Scientist: The target is the bacterial CRISPR-associated endoribonuclease Cas2.

Its sequence is: MSMTVVVTRNVSARVRGFLASAMLEVAPGVYTAPRISPAVRERVWAVLSDWFPNEDEASIVMVYQQRDLAGGQAVLTLGSPPIDFVEVDGLVLARRNPSCTER

The starting nanobody, numbered sequentially rather than by an antibody scheme, is: QLQLVESGGGLVQAGGSLRLSCTASGSIFYMGWFRQGPGKEREFVASILWNGDRAYYADSVKGRFTISRDNAKNTLYLQMNSLKSEDTAVYYCAAIGDDLEDIKSDHWGKGTRVTVSS

Co-folded model of the target and the binder:
């Protein structure tokens, strides 16, 4: 079980109510779950993904612990560009979408 | 296929109480109550993750309404206390099933009418 954070923008009351039933809203549009199982997390993301085409000008980002990835976290997005993380000298840096190239 | 049947609506005086029920015919991941008042859009009331303890309430009903479930009966409840005229609406039960096919379909009951007289 691991910490999961979901950040939303311009989502409907249906989406907010669903997220609030599974997570704590710690700020407007910001939801956390310190101990959510991978199965429940995946189910939550599946629901959000299914509902998202009916949202207008919305975005949703889910961040959760993933020890195998750079920076120890995974970032899933709806309605915004993907973000990669890289680790340099113990610092986790965000790499911009594929148009920003570094080797 | 997930089916939902609401009951318990009726006419009640302001300050009174009602208990709504929603019985589901299938495996549930999430259930909630919504309502639609006269001339208004459908709005969120309360919800619960079926296998979790956390309930969430709209600000307008906090402290007056309590959502609960009975897993043995596959039934969701909404206890409505201290009712106000503003609570007059058709109350709908909504659910998401516990398999992948159910995620792609919204499941709603037909609704049960609650009328609060002053």
């Amino acid at each position: 079980m691991s910490m999961t954070v979901v950040v939303t923008r311009n989502v409907s009351a249906r989406v907010r109510g669903f997220l609030a039933s599974a997570m704590l809203e710690v700020a407007p549009g910001v939801y956390t779950a310190p101990r959510i199982s991978p199965a429940v997390r995946e189910r939550v993301w599946a629901v959000l993904s299914d509902w998202f085409p009916n949202e207008d000008e919305a975005s949703i980002v889910m961040v959760y612990q993933q020890r195998d990835l750079a920076g120890g976290q995974a970032v899933l997005t709806l309605g915004s560009p993907p973000i990669d993380f890289v680790e340099v000298d113990g610092l986790v840096l965000a790499r911009r979408n594929p148009s920003c190239t570094e080797r | 296929q997930l089916q939902l049947v609401e009951s318990g609506g009726g006419l009640v005086q302001a300050g009174g109480s009602l208990r709504l029920s929603c019985t589901a015919s299938g495996s549930i991941f999430y259930m909630g109550w919504f309502r639609q008042g006269p001339g208004k859009e459908r709005e969120f009331v309360a919800s619960i993750l079926w296998n979790g303890d956390r309930a969430y309430y709209a600000d307008s009903v906090k402290g007056r309404f309590t959502i609960s479930r009975d897993n043995a009966k596959n039934t969701l409840y909404l206890q409505m206390n201290s009712l106000k005229s503003e609570d007059t609406a058709v109350y709908y039960c909504a659910a998401i099933g516990d398999d992948l096919e159910d995620i792609k379909s919204d499941h709603w009951g037909k609704g049960t009418r609650v009328t609060v007289s002053s």

Colleague: All the structures and binding effects we discuss are computed predictions, not measurements.

Scientist: Quick sanity check on D106L in the binder: gain, loss, or wash?

Colleague: A predicted wash, so the starting design stays. Aspartate forms a salt bridge with target R14, whereas leucine rests against target W51. Among other shifts, binder I103 gains a backbone hydrogen bond to target R43, and binder I96 loses touch with W51. The gains and losses may simply cancel.

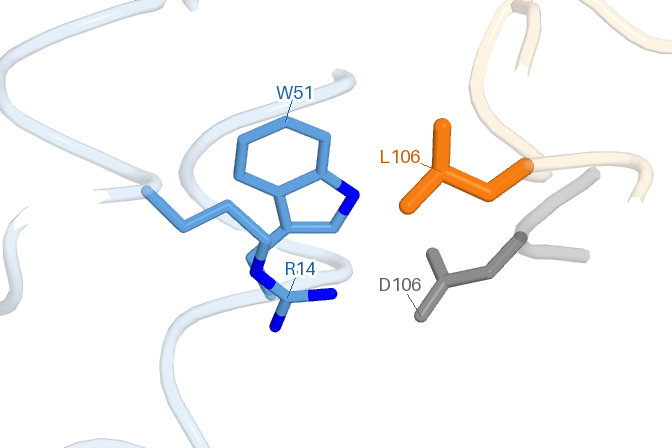
Binder substitution D106L, with the old side chain in gray, the new one in orange, and target R14 and W51 in blue. Here and below, any dashes link polar atoms that lie close in one sampled model; the text goes by what most predictions agree on, which may be fewer bonds.

Scientist: Is binding worse or better with D106E?

Colleague: Neither; it is predicted to be about the same, and we keep aspartate. Glutamate is one methylene longer but carries the same charge and preserves the salt bridge to target R14. That pairing seems to tolerate extra reach without profiting from it.

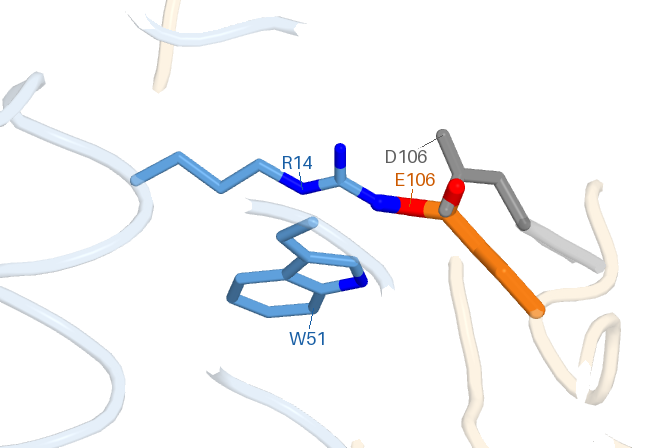
Binder substitution D106E beside target R14 and W51.

Scientist: Could I96W weaken the interaction?

Colleague: Yes, it is expected to, so isoleucine stays. I96 nestles against a hydrophobic patch made of target F18, V47 and W51. Tryptophan may be too bulky there, but this variant cannot be placed reliably on the target, so that explanation is a guess.

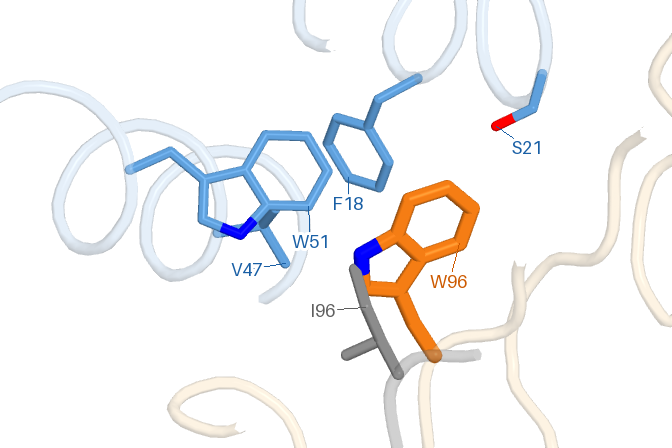
Binder substitution I96W with target F18, S21, V47 and W51.

Scientist: Does the Y56S variant bind more tightly than the best design so far?

Colleague: Yes, the prediction is tighter binding, and Y56S is carried forward. Tyrosine lies against target G17 and A20. Serine keeps both contacts and adds a hydrogen bond to the G17 backbone, while binder S47 gains a backbone hydrogen bond to target S21. Glycine leaves the helix backbone exposed, which probably suits a small hydroxyl-bearing partner that can come close.

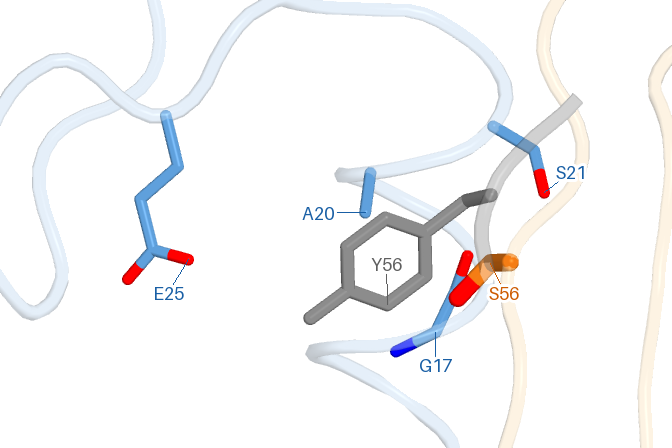
Binder substitution Y56S near target G17, A20, S21 and E25.

Scientist: What consequence does R54Y have for binding?

Colleague: Predicted binding becomes stronger, making this the best design so far. Arginine only grazes the target stretch from A20 to L24, while tyrosine settles against S21, A22, M23 and L24. Those side chains are mostly nonpolar, so a flat aromatic ring plausibly fits them better than a flexible, charged chain.

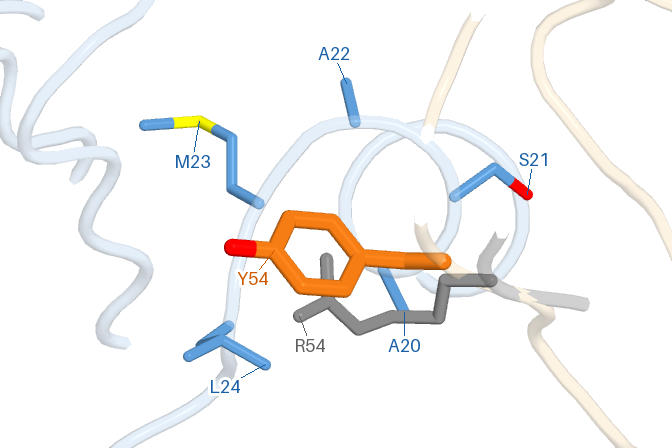
Binder substitution R54Y along the target stretch from A20 to L24.

Scientist: Which direction does binding move with D98W?

Colleague: Upward in the prediction, so W98 joins S56 and Y54. In this design aspartate hardly reaches target R43. Tryptophan lies against that arginine and hydrogen-bonds to it through its own backbone. Aromatic rings often pair well with arginine, though the benefit could also come from new contacts elsewhere: binder F29 with target V44, and binder L100 with target E42.

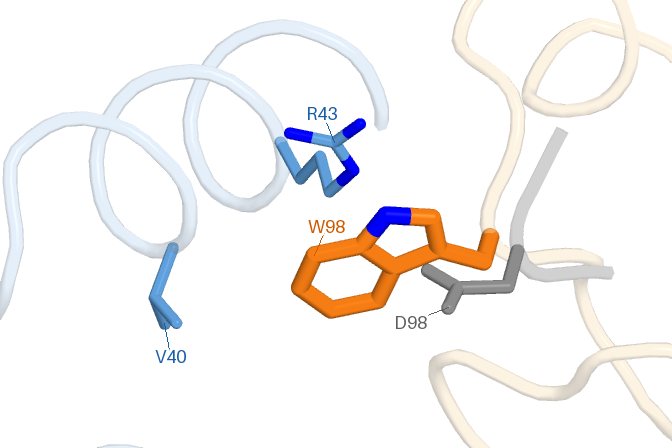
Binder substitution D98W beside target V40 and R43.

Scientist: Is S56Y, putting the tyrosine back, a gain, a loss, or a wash?

Colleague: A large predicted loss, so serine stays. Tyrosine touches target R16, G17 and A20, but gives up serine's hydrogen bond to the G17 backbone and its contact with S21. Binder Y54 also comes away from target S21, A22 and M23, which suggests that a bulky residue here keeps its neighbor from seating properly.

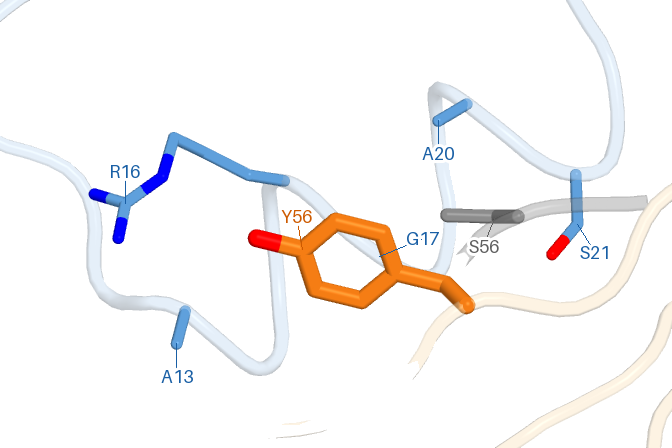
Binder substitution S56Y with target A13, R16, G17, A20 and S21.

Scientist: Does Y54E make binding worse or better?

Colleague: Far worse, as modelled, and we keep tyrosine. Its ring covers target S21, A22 and M23, whereas glutamate merely brushes A20 and S21. Binder Y30 and S56 lose their contacts with S21 too, although binder G97 and D99 gain backbone hydrogen bonds to target R43. As with arginine, a charged side chain seems poorly matched to the largely nonpolar surface facing position 54.

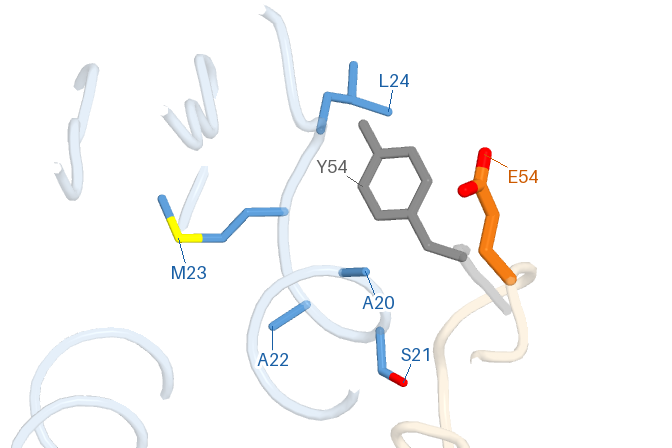
Binder substitution Y54E alongside target A20 through L24.

Scientist: Could Y30F weaken the interaction?

Colleague: Yes, it is predicted to weaken it greatly, so Y30 remains. Phenylalanine lacks only the hydroxyl and still meets target F18 and S21, so its own contacts don't explain the drop. Elsewhere, binder S56 loses both its hydrogen bond and its packing with target G17, and binder Y54 leaves target S21. The hydroxyl may help organize this region indirectly.

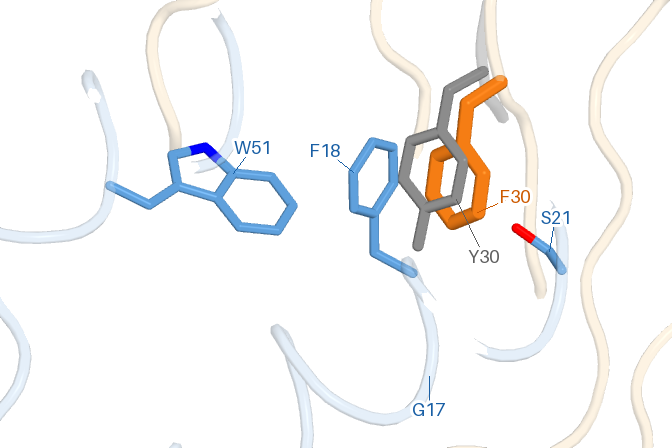
Binder substitution Y30F among target G17, F18, S21 and W51.

Scientist: Does the W98Q variant bind more tightly than the best design so far?

Colleague: No, computed binding is weaker, and glutamine is not adopted. It scarcely contacts target R43, giving up both the packing and the backbone hydrogen bond that tryptophan provides. The contacts of binder F29 with target V44 and binder L100 with target E42 vanish as well. A neutral amide apparently cannot replace the broad ring.

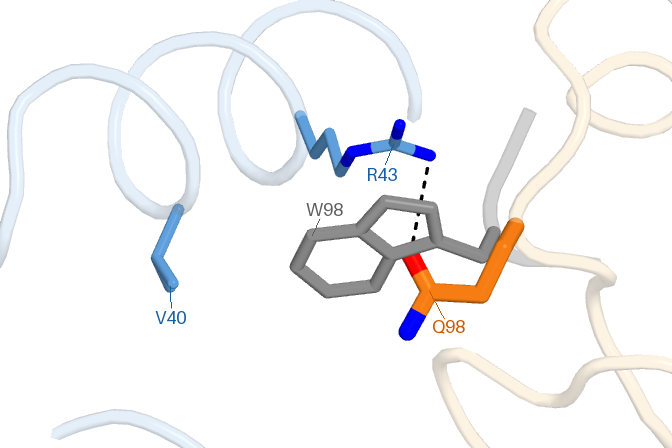
Binder substitution W98Q next to target V40 and R43.

Scientist: What does S47T do to binding?

Colleague: Binding is expected to become much weaker, so serine is retained. S47 hydrogen-bonds to the backbone of target G17, and to target S21 through both its backbone and its side chain. Threonine keeps only the G17 bond, and binder L100 loses contact with target E42 and R43. The added methyl group probably disturbs a close fit against the helix.

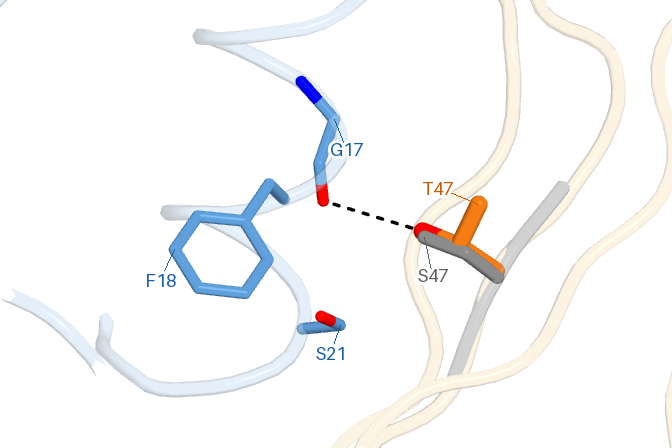
Binder substitution S47T facing target G17, F18 and S21.

Scientist: Which way does binding move with S56T?

Colleague: Sharply downward in the prediction, so we keep S56. Threonine still sits against target G17 and A20 and even makes hydrogen bonds to target S21, but the bond to the G17 backbone is gone. Tyrosine lacks it too, suggesting that this particular bond, or the close approach it requires, matters more than having a hydroxyl.

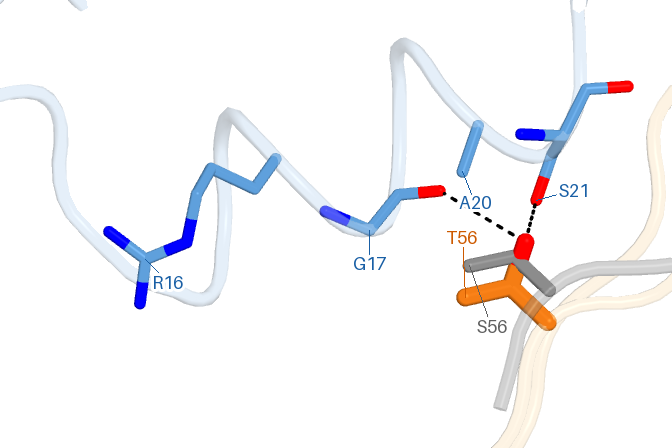
Binder substitution S56T with target R16, G17, A20 and S21.

Scientist: What about D106L now that the binder carries Y54, S56 and W98: gain, loss, or wash?

Colleague: A predicted loss, so the variant is set aside. Leucine again trades the salt bridge with target R14 for contact with target W51. This time binder F29, L100 and I103 lose their respective contacts with target V44, E42 and V47, while binder G97 gains a backbone hydrogen bond to target R43. The value of the trade seems to depend on the surrounding residues.

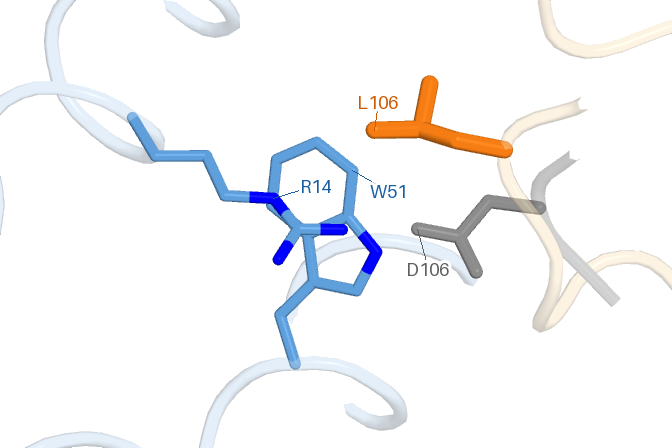
Binder substitution D106L shown with target R14 and W51.

Scientist: Is binding worse or better with W98D, K104T and D106L together?

Colleague: Better, according to the prediction, and all three are carried forward. The restored D98 forms a salt bridge with target R43 in place of tryptophan's packing and backbone bond. Binder K104 touches only target D50, whereas the shorter threonine fits against target A46, V47 and D50, hydrogen-bonds to D50, and uses its backbone to bond to target W51. Binder L106 gives up its predecessor's salt bridge but lies against both target R14 and W51.

Binder G97 and I103 also gain backbone hydrogen bonds to R43, while binder F29 and F34 shed some contacts. Threonine may let the loop sit closer to the helix, but K104T is never tried alone, so the credit belongs to the combination.

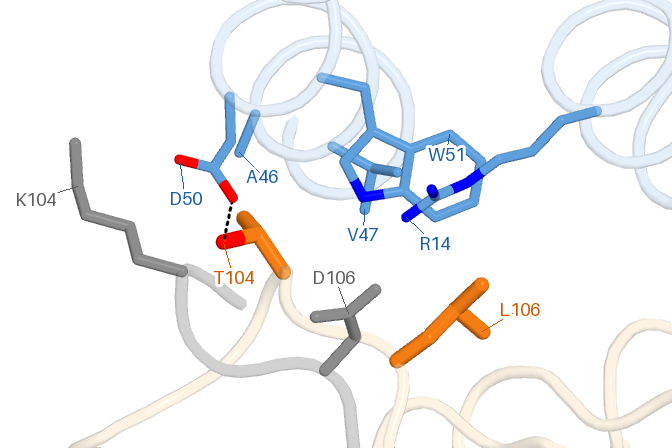
Binder substitutions K104T and D106L with target R14, A46, V47, D50 and W51.

Scientist: Could combining L49G, S56P and I96L weaken the interaction?

Colleague: Yes, modelled binding is far weaker, and none of them is kept. Glycine removes binder L49's contact with target A22 and only skims target S21. Proline stays against target G17 and A20 but cannot donate a hydrogen bond to the G17 backbone, and binder S47 loses its backbone bond to S21. Binder L96 retains target V47 and W51 and adds F18. Losing S56 fits the earlier pattern, but the three effects cannot be separated.

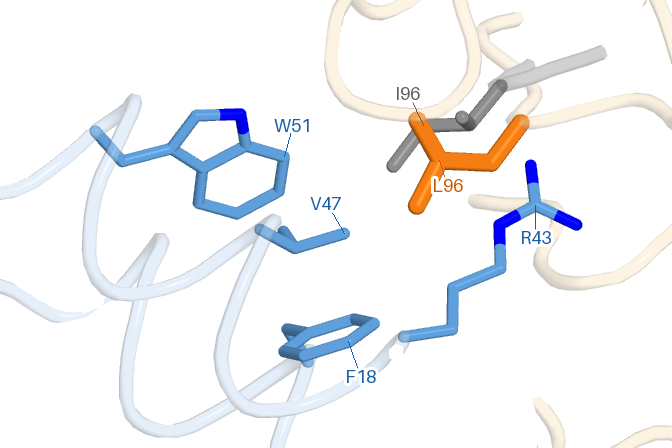
Binder substitution I96L near target F18, R43, V47 and W51.

Scientist: Does the I103L variant bind more tightly than the best design so far?

Colleague: No, predicted binding is essentially unchanged, so isoleucine stays. Both residues lean on target R43 and hydrogen-bond to it through their backbone. Where the side chain branches seems to matter little here.

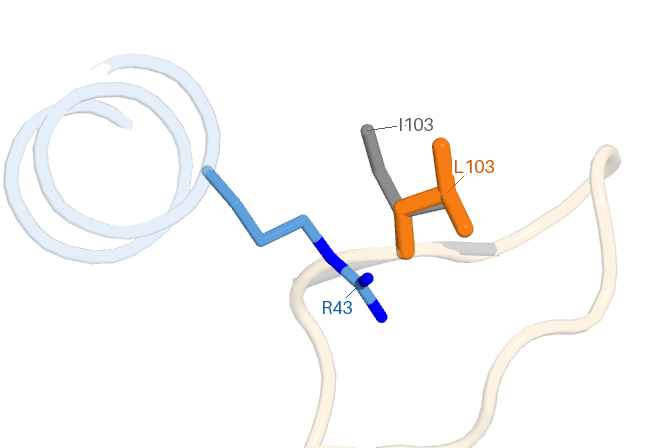
Binder substitution I103L beside target R43.

Scientist: Which design comes out best overall?

Colleague: The one carrying R54Y, Y56S, K104T and D106L, with position 98 back at its original aspartate. It is predicted to bind far better than the starting nanobody, and its interface is modelled with confidence.

Its sequence is: QLQLVESGGGLVQAGGSLRLSCTASGSIFYMGWFRQGPGKEREFVASILWNGDYASYADSVKGRFTISRDNAKNTLYLQMNSLKSEDTAVYYCAAIGDDLEDITSLHWGKGTRVTVSS

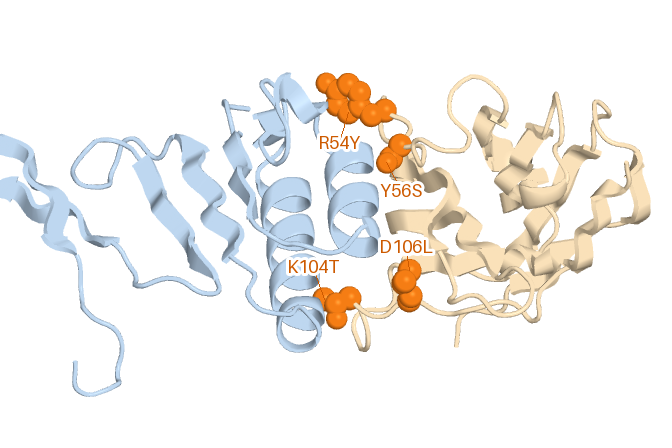
The whole final complex, with the target in pale blue, the binder in pale orange, and the side chains that differ from the start as orange spheres.

Scientist: So what does this target want from a binder?

Colleague: Against the target helix bearing G17 and S21, the predictions favor serines at binder positions 47 and 56, both hydrogen-bonding to the G17 backbone. Around them, they favor tyrosine at 30, against target F18 and S21, and tyrosine at 54, over target A22 and M23. Binder F29, F44 and L49 add nonpolar contacts, though none is varied alone.

Along the target helix from R43 to W51, they favor a medium-sized hydrophobic residue at binder position 96 and a partner for R43 at 98. That can be tryptophan or, in the best combination, a salt-bridging aspartate accompanied by T104 at target D50 and L106 against target R14 and W51. Binder position 103 accepts isoleucine or leucine.

The predictions argue against enlarging either serine, even to threonine, removing the hydroxyl at 30, or placing a charge at 54, tryptophan at 96 or glutamine at 98. They favor leucine at 106 only as part of the combination, never as a lone substitution.